# Side-chain swaps in a nanobody against a glyoxalase superfamily protein

The target is a Glyoxalase/Bleomycin resistance protein/Dioxygenase superfamily protein from Bacteroidota.

Target sequence: MTINHLNLVVPDVSKAATFFETYFNFHCDIVKGDNQIAVLTNKEKFSLVIMGSKTGDINYPAAFHTGFILDSPEAVDALHKKLADGNISVPEVPKKIRNSYGFYFYFDNLFIEVGHYLN

Starting nanobody sequence: QWQLVESGGGLVQAGGSLRLSCTASGFTGTIFKMGWYRQTAGNEREWVAFISSAGFKTYADSVKGRFTISRDNAKNTVYLQMNSLKPEDTAVYYCATSLSDPPPAELYWGQGTPVTVSS

Modelled complex:
Amino acid sequence: MTINHLNLVVPDVSKAATFFETYFNFHCDIVKGDNQIAVLTNKEKFSLVIMGSKTGDINYPAAFHTGFILDSPEAVDALHKKLADGNISVPEVPKKIRNSYGFYFYFDNLFIEVGHYLN
Amino acid sequence: QWQLVESGGGLVQAGGSLRLSCTASGFTGTIFKMGWYRQTAGNEREWVAFISSAGFKTYADSVKGRFTISRDNAKNTVYLQMNSLKPEDTAVYYCATSLSDPPPAELYWGQGTPVTVSS
Repeated sequence: MTINHLNLVVPDVSKAATFFETYFNFHCDIVKGDNQIAVLTNKEKFSLVIMGSKTGDINYPAAFHTGFILDSPEAVDALHKKLADGNISVPEVPKKIRNSYGFYFYFDNLFIEVGHYLN
Repeated sequence: QWQLVESGGGLVQAGGSLRLSCTASGFTGTIFKMGWYRQTAGNEREWVAFISSAGFKTYADSVKGRFTISRDNAKNTVYLQMNSLKPEDTAVYYCATSLSDPPPAELYWGQGTPVTVSS
């Protein structure tokens, strides 16, 4: 078995759902509770649940992040450009990091890794 | 030869205000998160506030509504505006940063600036 379900708590559910649909090939299947929960699925059948926080103040530990491992360095570069062109703050250009090629960035409270494993 | 330099601490009457600042220099990596912790004698450091590279702000419940964090990316400087100060806000305030190269992400610490709130 593998991890195939993730629940993330965010300040704005609709904004985050749109973000994951736009950049990470998710499809939003369900929105519940007046923008409190969105259920997203990708072609690999991974279930991503986006939940709102009633307080709006969500601070994950500094090392916590979610990673998207792409098929090639060229796919990493293409996604970086797409994010930058969409005015997402991406302060790093893609680079070699240990055994991967990629970059990190924040979307709202979420720390996100995009990369490609080398070897 | 990185540095985090705090300033703005001091003695203030209850109900008063202080503005802390912290300037980061000499870091070779991307600064993804900047913020503040505080410590009283005999206790562990307590998280106060963070601001991400995307500008998303989070606060500890004990300071919400009274403290405001902000960031000047051009100066690599984070600010903490502390209003309506209470004697329990008395502590040494530490600037903290989180750089890329997760995992593990490390927090980098300043030397601290003392804040005393007299009743």

All structures and binding outcomes here are computed predictions, not laboratory measurements.

## Design 1: Ser52 to Tyr

The binder's Ser52 (numbering is sequential along each chain) sits in CDR2, against target Tyr106. Does swapping it for Tyr hurt predicted binding?

Prediction: Yes, it hurts binding, and the starting nanobody remains the working design. The variant has no reliable docked position, so its contacts are unknown. A phenol ring may need more room than serine leaves.

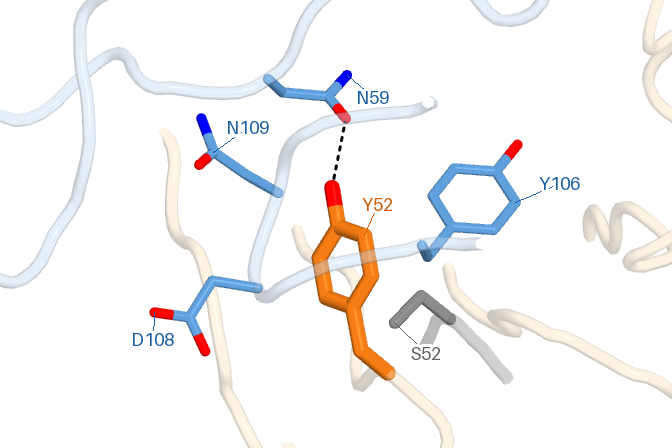
Binder Ser52 to Tyr, with the old side chain gray, the new one orange, and target Asn59, Tyr106, Asp108 and Asn109 blue. Dashes in these pictures mark polar contacts in a single prediction; the description keeps to bonds found in a majority of the models.

## Design 2: Lys33 to Arg

In the binder's CDR1, Lys33 hydrogen-bonds to target Asn59 and the backbone of target Tyr60, and leans on target Tyr106. Does Arg here compromise modelled binding?

Prediction: It doesn't; it strengthens it, and this becomes the working design. Arg33 keeps those contacts and adds target Ala62. Elsewhere, binder Ser52 gains a hydrogen bond to the backbone of target Asp108 and binder Phe56 meets target Ile58, while binder Thr58 and Lys64 leave target Asp57. The broad guanidinium group probably fills this site better while preserving the positive charge.

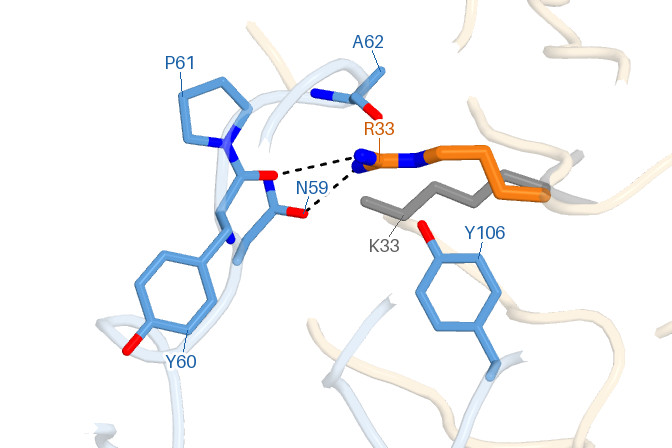
Binder Lys33 to Arg, with target Asn59, Tyr60, Pro61, Ala62 and Tyr106.

## Design 3: Phe56 to Met

The binder's Phe56, in CDR2, rests against target loop residues Pro11, Ile58, Asp108 and Asn109. Would a swap to Met be expected to improve the working design?

Prediction: No, a large setback. No convincing complex emerges. Methionine is also hydrophobic, which suggests that the ring's flat, rigid shape matters too.

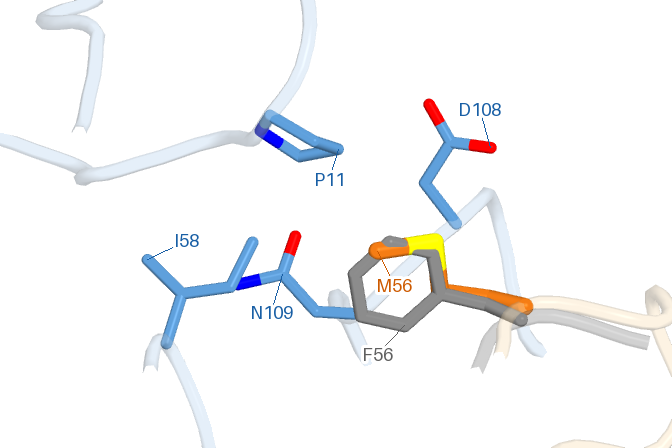
Binder Phe56 to Met, with target Pro11, Ile58, Asp108 and Asn109.

## Design 4: Phe56 to Asp

Binder Phe56 touches both nonpolar target residues, Pro11 and Ile58, and polar ones, Asp108 and Asn109. Does swapping it for Asp hurt computed binding?

Prediction: Yes, it hurts binding badly. The nanobody cannot be placed with confidence. Losing the ring is the likely cause, and repulsion from target Asp108 may add to it.

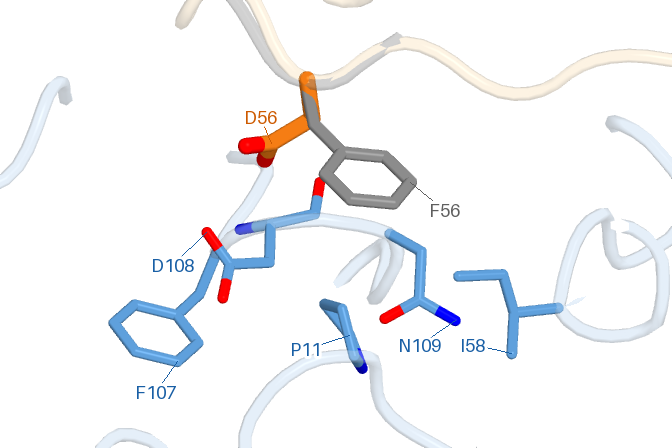
Binder Phe56 to Asp, laid onto the earlier design's pose, with target Pro11, Ile58, Phe107, Asp108 and Asn109.

## Design 5: Ser52 to Trp

Binder Ser52 now touches target Tyr106 and hydrogen-bonds to the backbone of target Asp108. Does Trp here compromise predicted binding?

Prediction: Yes, binding is severely compromised. The docking is too uncertain to interpret. The indole lacks serine's hydroxyl and is probably too large for the space.

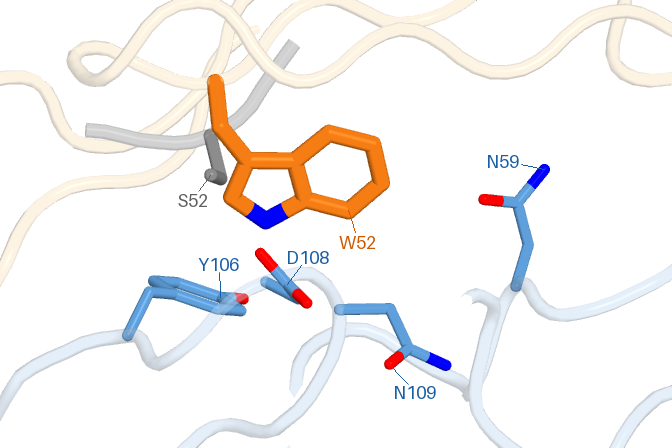
Binder Ser52 to Trp, with target Asn59, Tyr106, Asp108 and Asn109.

## Design 6: Ala54 to Thr

Ala54, in the binder's CDR2, also lies against Tyr106, which sits on a target strand. Would the Thr variant make a better binder in the model?

Prediction: No, a major setback. It yields no trustworthy arrangement on the target. Threonine branches close to the backbone and adds a polar group, and either could disturb a snug fit against the tyrosine.

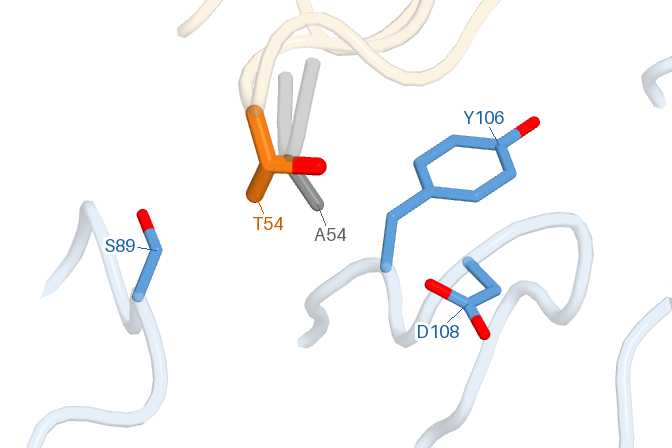
Binder Ala54 to Thr, with target Ser89, Tyr106 and Asp108.

## Design 7: Leu107 to Asp

The binder's Leu107, in CDR3, contacts target Ala62. Does swapping it for Asp hurt predicted binding?

Prediction: No, it helps, and Asp107 joins Arg33 in the working design. The aspartate only grazes target Ala62. Binder Thr58 gains contact with target Ile58 and a hydrogen bond to target Asn59, and binder Ala105 reaches target Phe111. Meanwhile, binder Phe32 leaves target Pro91, binder Pro103 leaves target Tyr104, and binder Arg33 loses its hydrogen bond to target Asn59.

The aspartate's own contacts do not explain the gain. Perhaps a side chain that prefers water lets CDR3 settle differently.

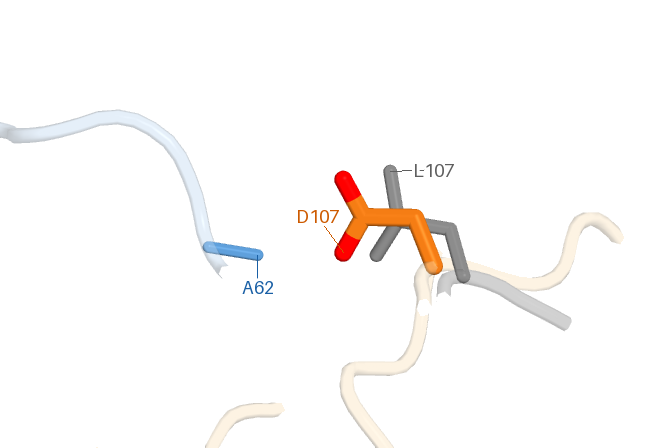
Binder Leu107 to Asp, with target Ala62.

## Design 8: Phe50 to Pro

Phe50, in the binder's CDR2, lies against target Asn59. Does Pro here compromise modelled binding?

Prediction: Yes, binding is compromised. Pro50 hardly reaches target Asn59. Binder Pro103 regains target Tyr104, but binder Phe32 loses target Glu92. The smaller contact surface probably costs something, and proline may also strain the local backbone.

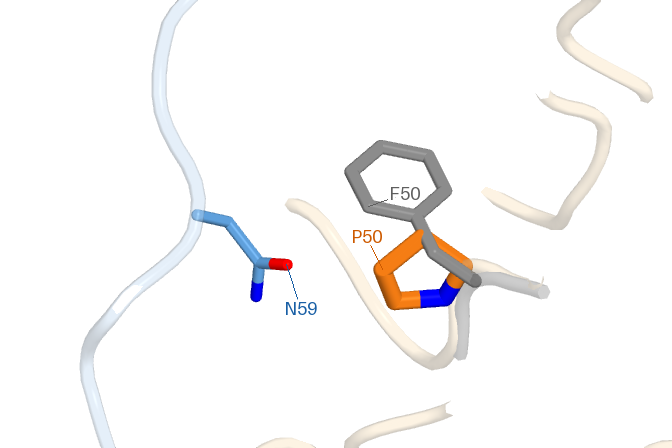
Binder Phe50 to Pro, with target Asn59.

## Design 9: Ser52 to Phe

Binder Ser52 still meets target Tyr106 and bonds to the backbone of target Asp108. Would a swap to Phe be expected to improve the working design?

Prediction: No, a large setback. No dependable complex is found. Tyr, Trp and Phe all lose ground here, which points to bulk as the shared problem.

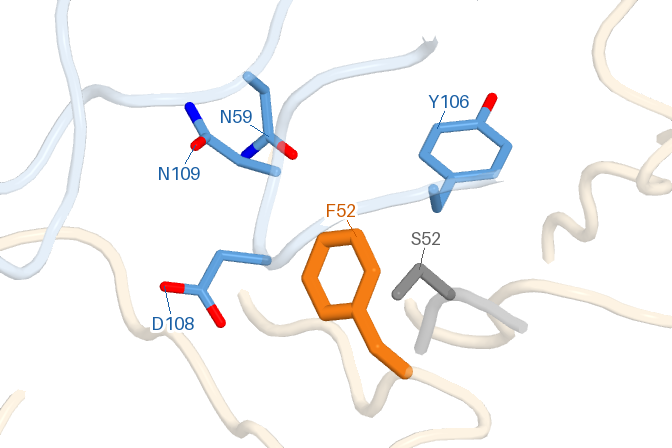
Binder Ser52 to Phe, with target Asn59, Tyr106, Asp108 and Asn109.

## Design 10: Ser98 to Arg

The binder's Ser98, in CDR3, only brushes target Ala62. Does swapping it for Arg hurt computed binding?

Prediction: Yes, it hurts binding. Binder Arg98 presses against target Ala62 and Phe111, binder Arg33 recovers its hydrogen bond to target Asn59, and binder Phe32 trades target Glu92 for Pro91. However, target Asn59 loses its contact with binder Phe50 and its hydrogen bond with binder Thr58. Those losses, or a charge beside nonpolar residues, may outweigh the added contacts.

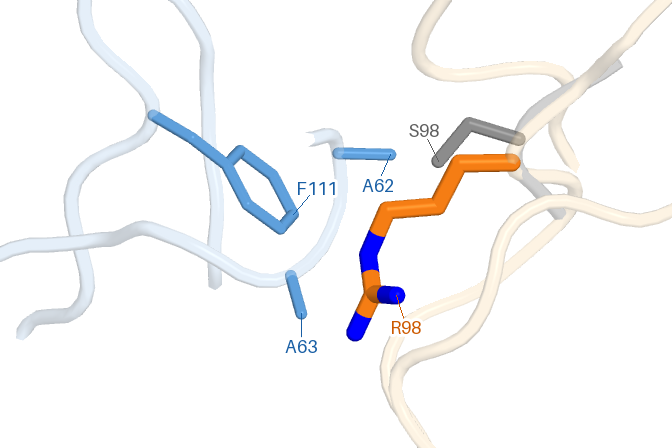
Binder Ser98 to Arg, with target Ala62, Ala63 and Phe111.

## Design 11: Ser100 to Met

Ser100, in the binder's CDR3, hydrogen-bonds to target Glu92 in the starting complex but scarcely reaches it in the working design. Does Met here compromise predicted binding?

Prediction: It doesn't; it strengthens it, and Met100 is carried forward with Arg33 and Asp107. It lies against Tyr104 and Phe111 on the target's strands. Binder Phe32 loses target Glu92, and binder Pro104 loses target His65 and Tyr104. A flexible, nonpolar side chain against aromatic rings plausibly more than repays those losses.

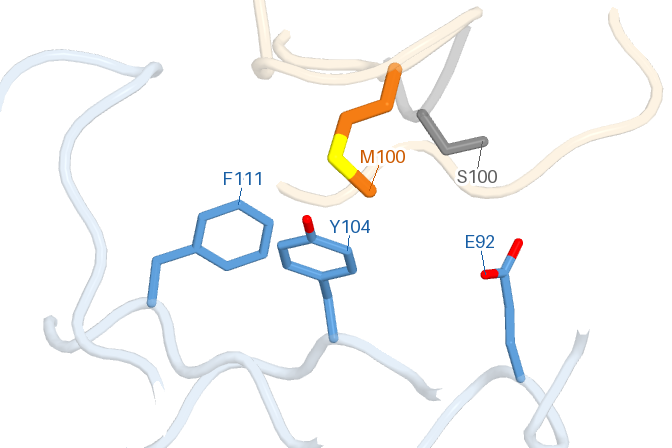
Binder Ser100 to Met, with target Glu92, Tyr104 and Phe111.

## Design 12: Phe56 to Pro

Binder Phe56 still sits among target Pro11, Ile58, Asp108 and Asn109. Would the Pro variant make a better binder in the model?

Prediction: No, a severe setback. Its position on the target is unresolved. Proline probably cannot span these loops as the phenyl ring does, and it may distort CDR2.

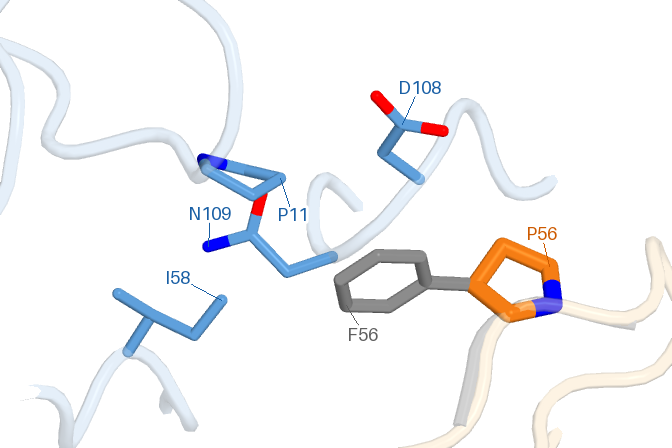
Binder Phe56 to Pro, laid onto the earlier design's pose, with target Pro11, Ile58, Asp108 and Asn109.

## Design 13: Thr58 to His

The binder's Thr58, in CDR2, touches target Ile58 and hydrogen-bonds to target Asn59. Does swapping it for His hurt predicted binding?

Prediction: Yes, it hurts binding greatly. His58 keeps contact with target Ile58 but bonds to the backbone of target Gly56 instead, while binder Arg33 regains its bond to target Asn59. These changes do not readily explain so large a drop, though the bigger ring may fit this loop poorly.

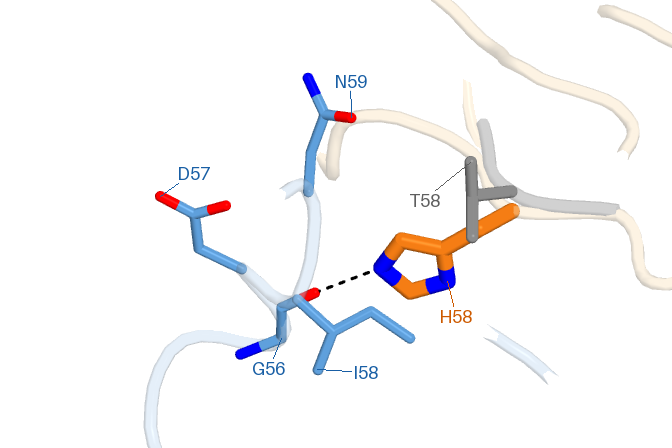
Binder Thr58 to His, with target Gly56, Asp57, Ile58 and Asn59.

## Design 14: Phe32 to Lys

Phe32, in the binder's CDR1, nestles against target Tyr104, Tyr106 and Phe111. Does Lys here compromise modelled binding?

Prediction: Yes, binding is heavily compromised. No credible docking results. Lysine would remove the ring and bring a charge into an aromatic patch, where shedding water is likely to be costly.

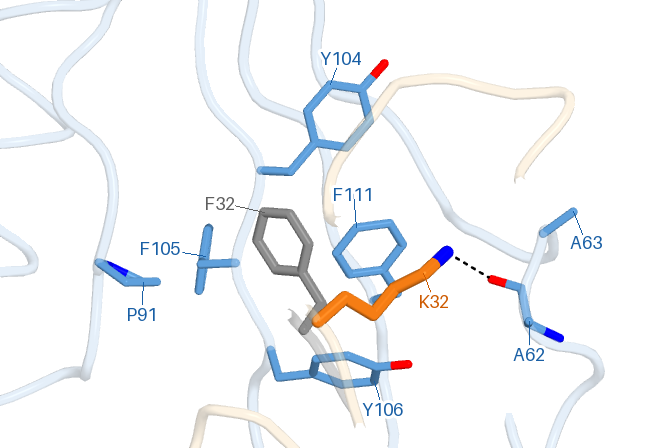
Binder Phe32 to Lys, with target residues including Pro91, Tyr104, Tyr106 and Phe111.

## Design 15: Phe56 to Val

The ring of binder Phe56 spans target Pro11, Ile58, Asp108 and Asn109. Would a swap to Val be expected to improve the working design?

Prediction: No, a large setback. The complex is too uncertain for contacts to be assigned. Valine is nonpolar but presumably too short to cover the same surface.

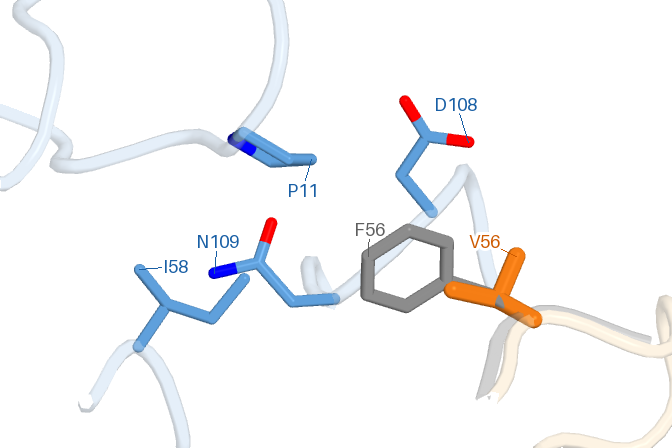
Binder Phe56 to Val, laid onto the earlier design's pose, with target Pro11, Ile58, Asp108 and Asn109.

## Design 16: Phe56 to Asn

Besides target Pro11 and Ile58, binder Phe56 touches target Asp108 and Asn109, both capable of hydrogen bonding. Does swapping it for Asn hurt computed binding?

Prediction: Yes, it hurts binding badly. The variant has no reliable placement. Since neutral Asn fares poorly as Asp does, the missing ring seems a better explanation than charge.

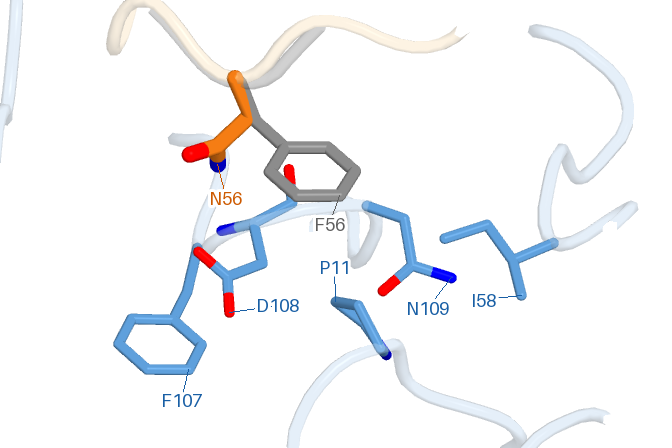
Binder Phe56 to Asn, laid onto the earlier design's pose, with target Pro11, Ile58, Phe107, Asp108 and Asn109.

## What this target wants from a binder

Design 11 is the best overall, with predicted binding far better than that of the starting nanobody. It combines Lys33 to Arg, Leu107 to Asp and Ser100 to Met.

Final sequence: QWQLVESGGGLVQAGGSLRLSCTASGFTGTIFRMGWYRQTAGNEREWVAFISSAGFKTYADSVKGRFTISRDNAKNTVYLQMNSLKPEDTAVYYCATSLMDPPPAEDYWGQGTPVTVSS

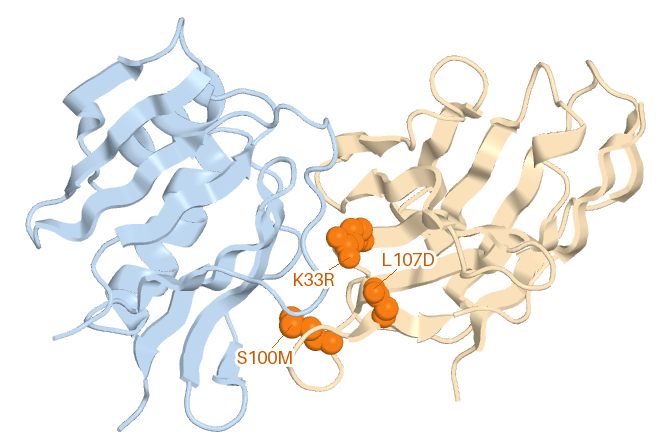
The whole final complex, with the target pale blue, the binder pale orange, and side chains that differ from the start as orange spheres.

The predictions favor nonpolar cover for the target's aromatic patch of Tyr104, Tyr106 and Phe111, supplied by binder Phe32 and Met100. Beside target Tyr106, they favor the binder's small Ser52 and Ala54. They also favor keeping binder Phe56 against the target's loops, where every replacement tried does far worse, although none of them is aromatic.

Along the target loop from Ile58 to Ala62, the preferred binder residues are Arg33 and Thr58 for hydrogen bonds and Phe50 for packing. At the edge of the interface, Asp is favored over Leu at binder position 107.

On the binder, the predictions argue against added bulk at 52 or 54, loss of the aromatic ring at 32, 50 or 56, His at 58 and Arg at 98.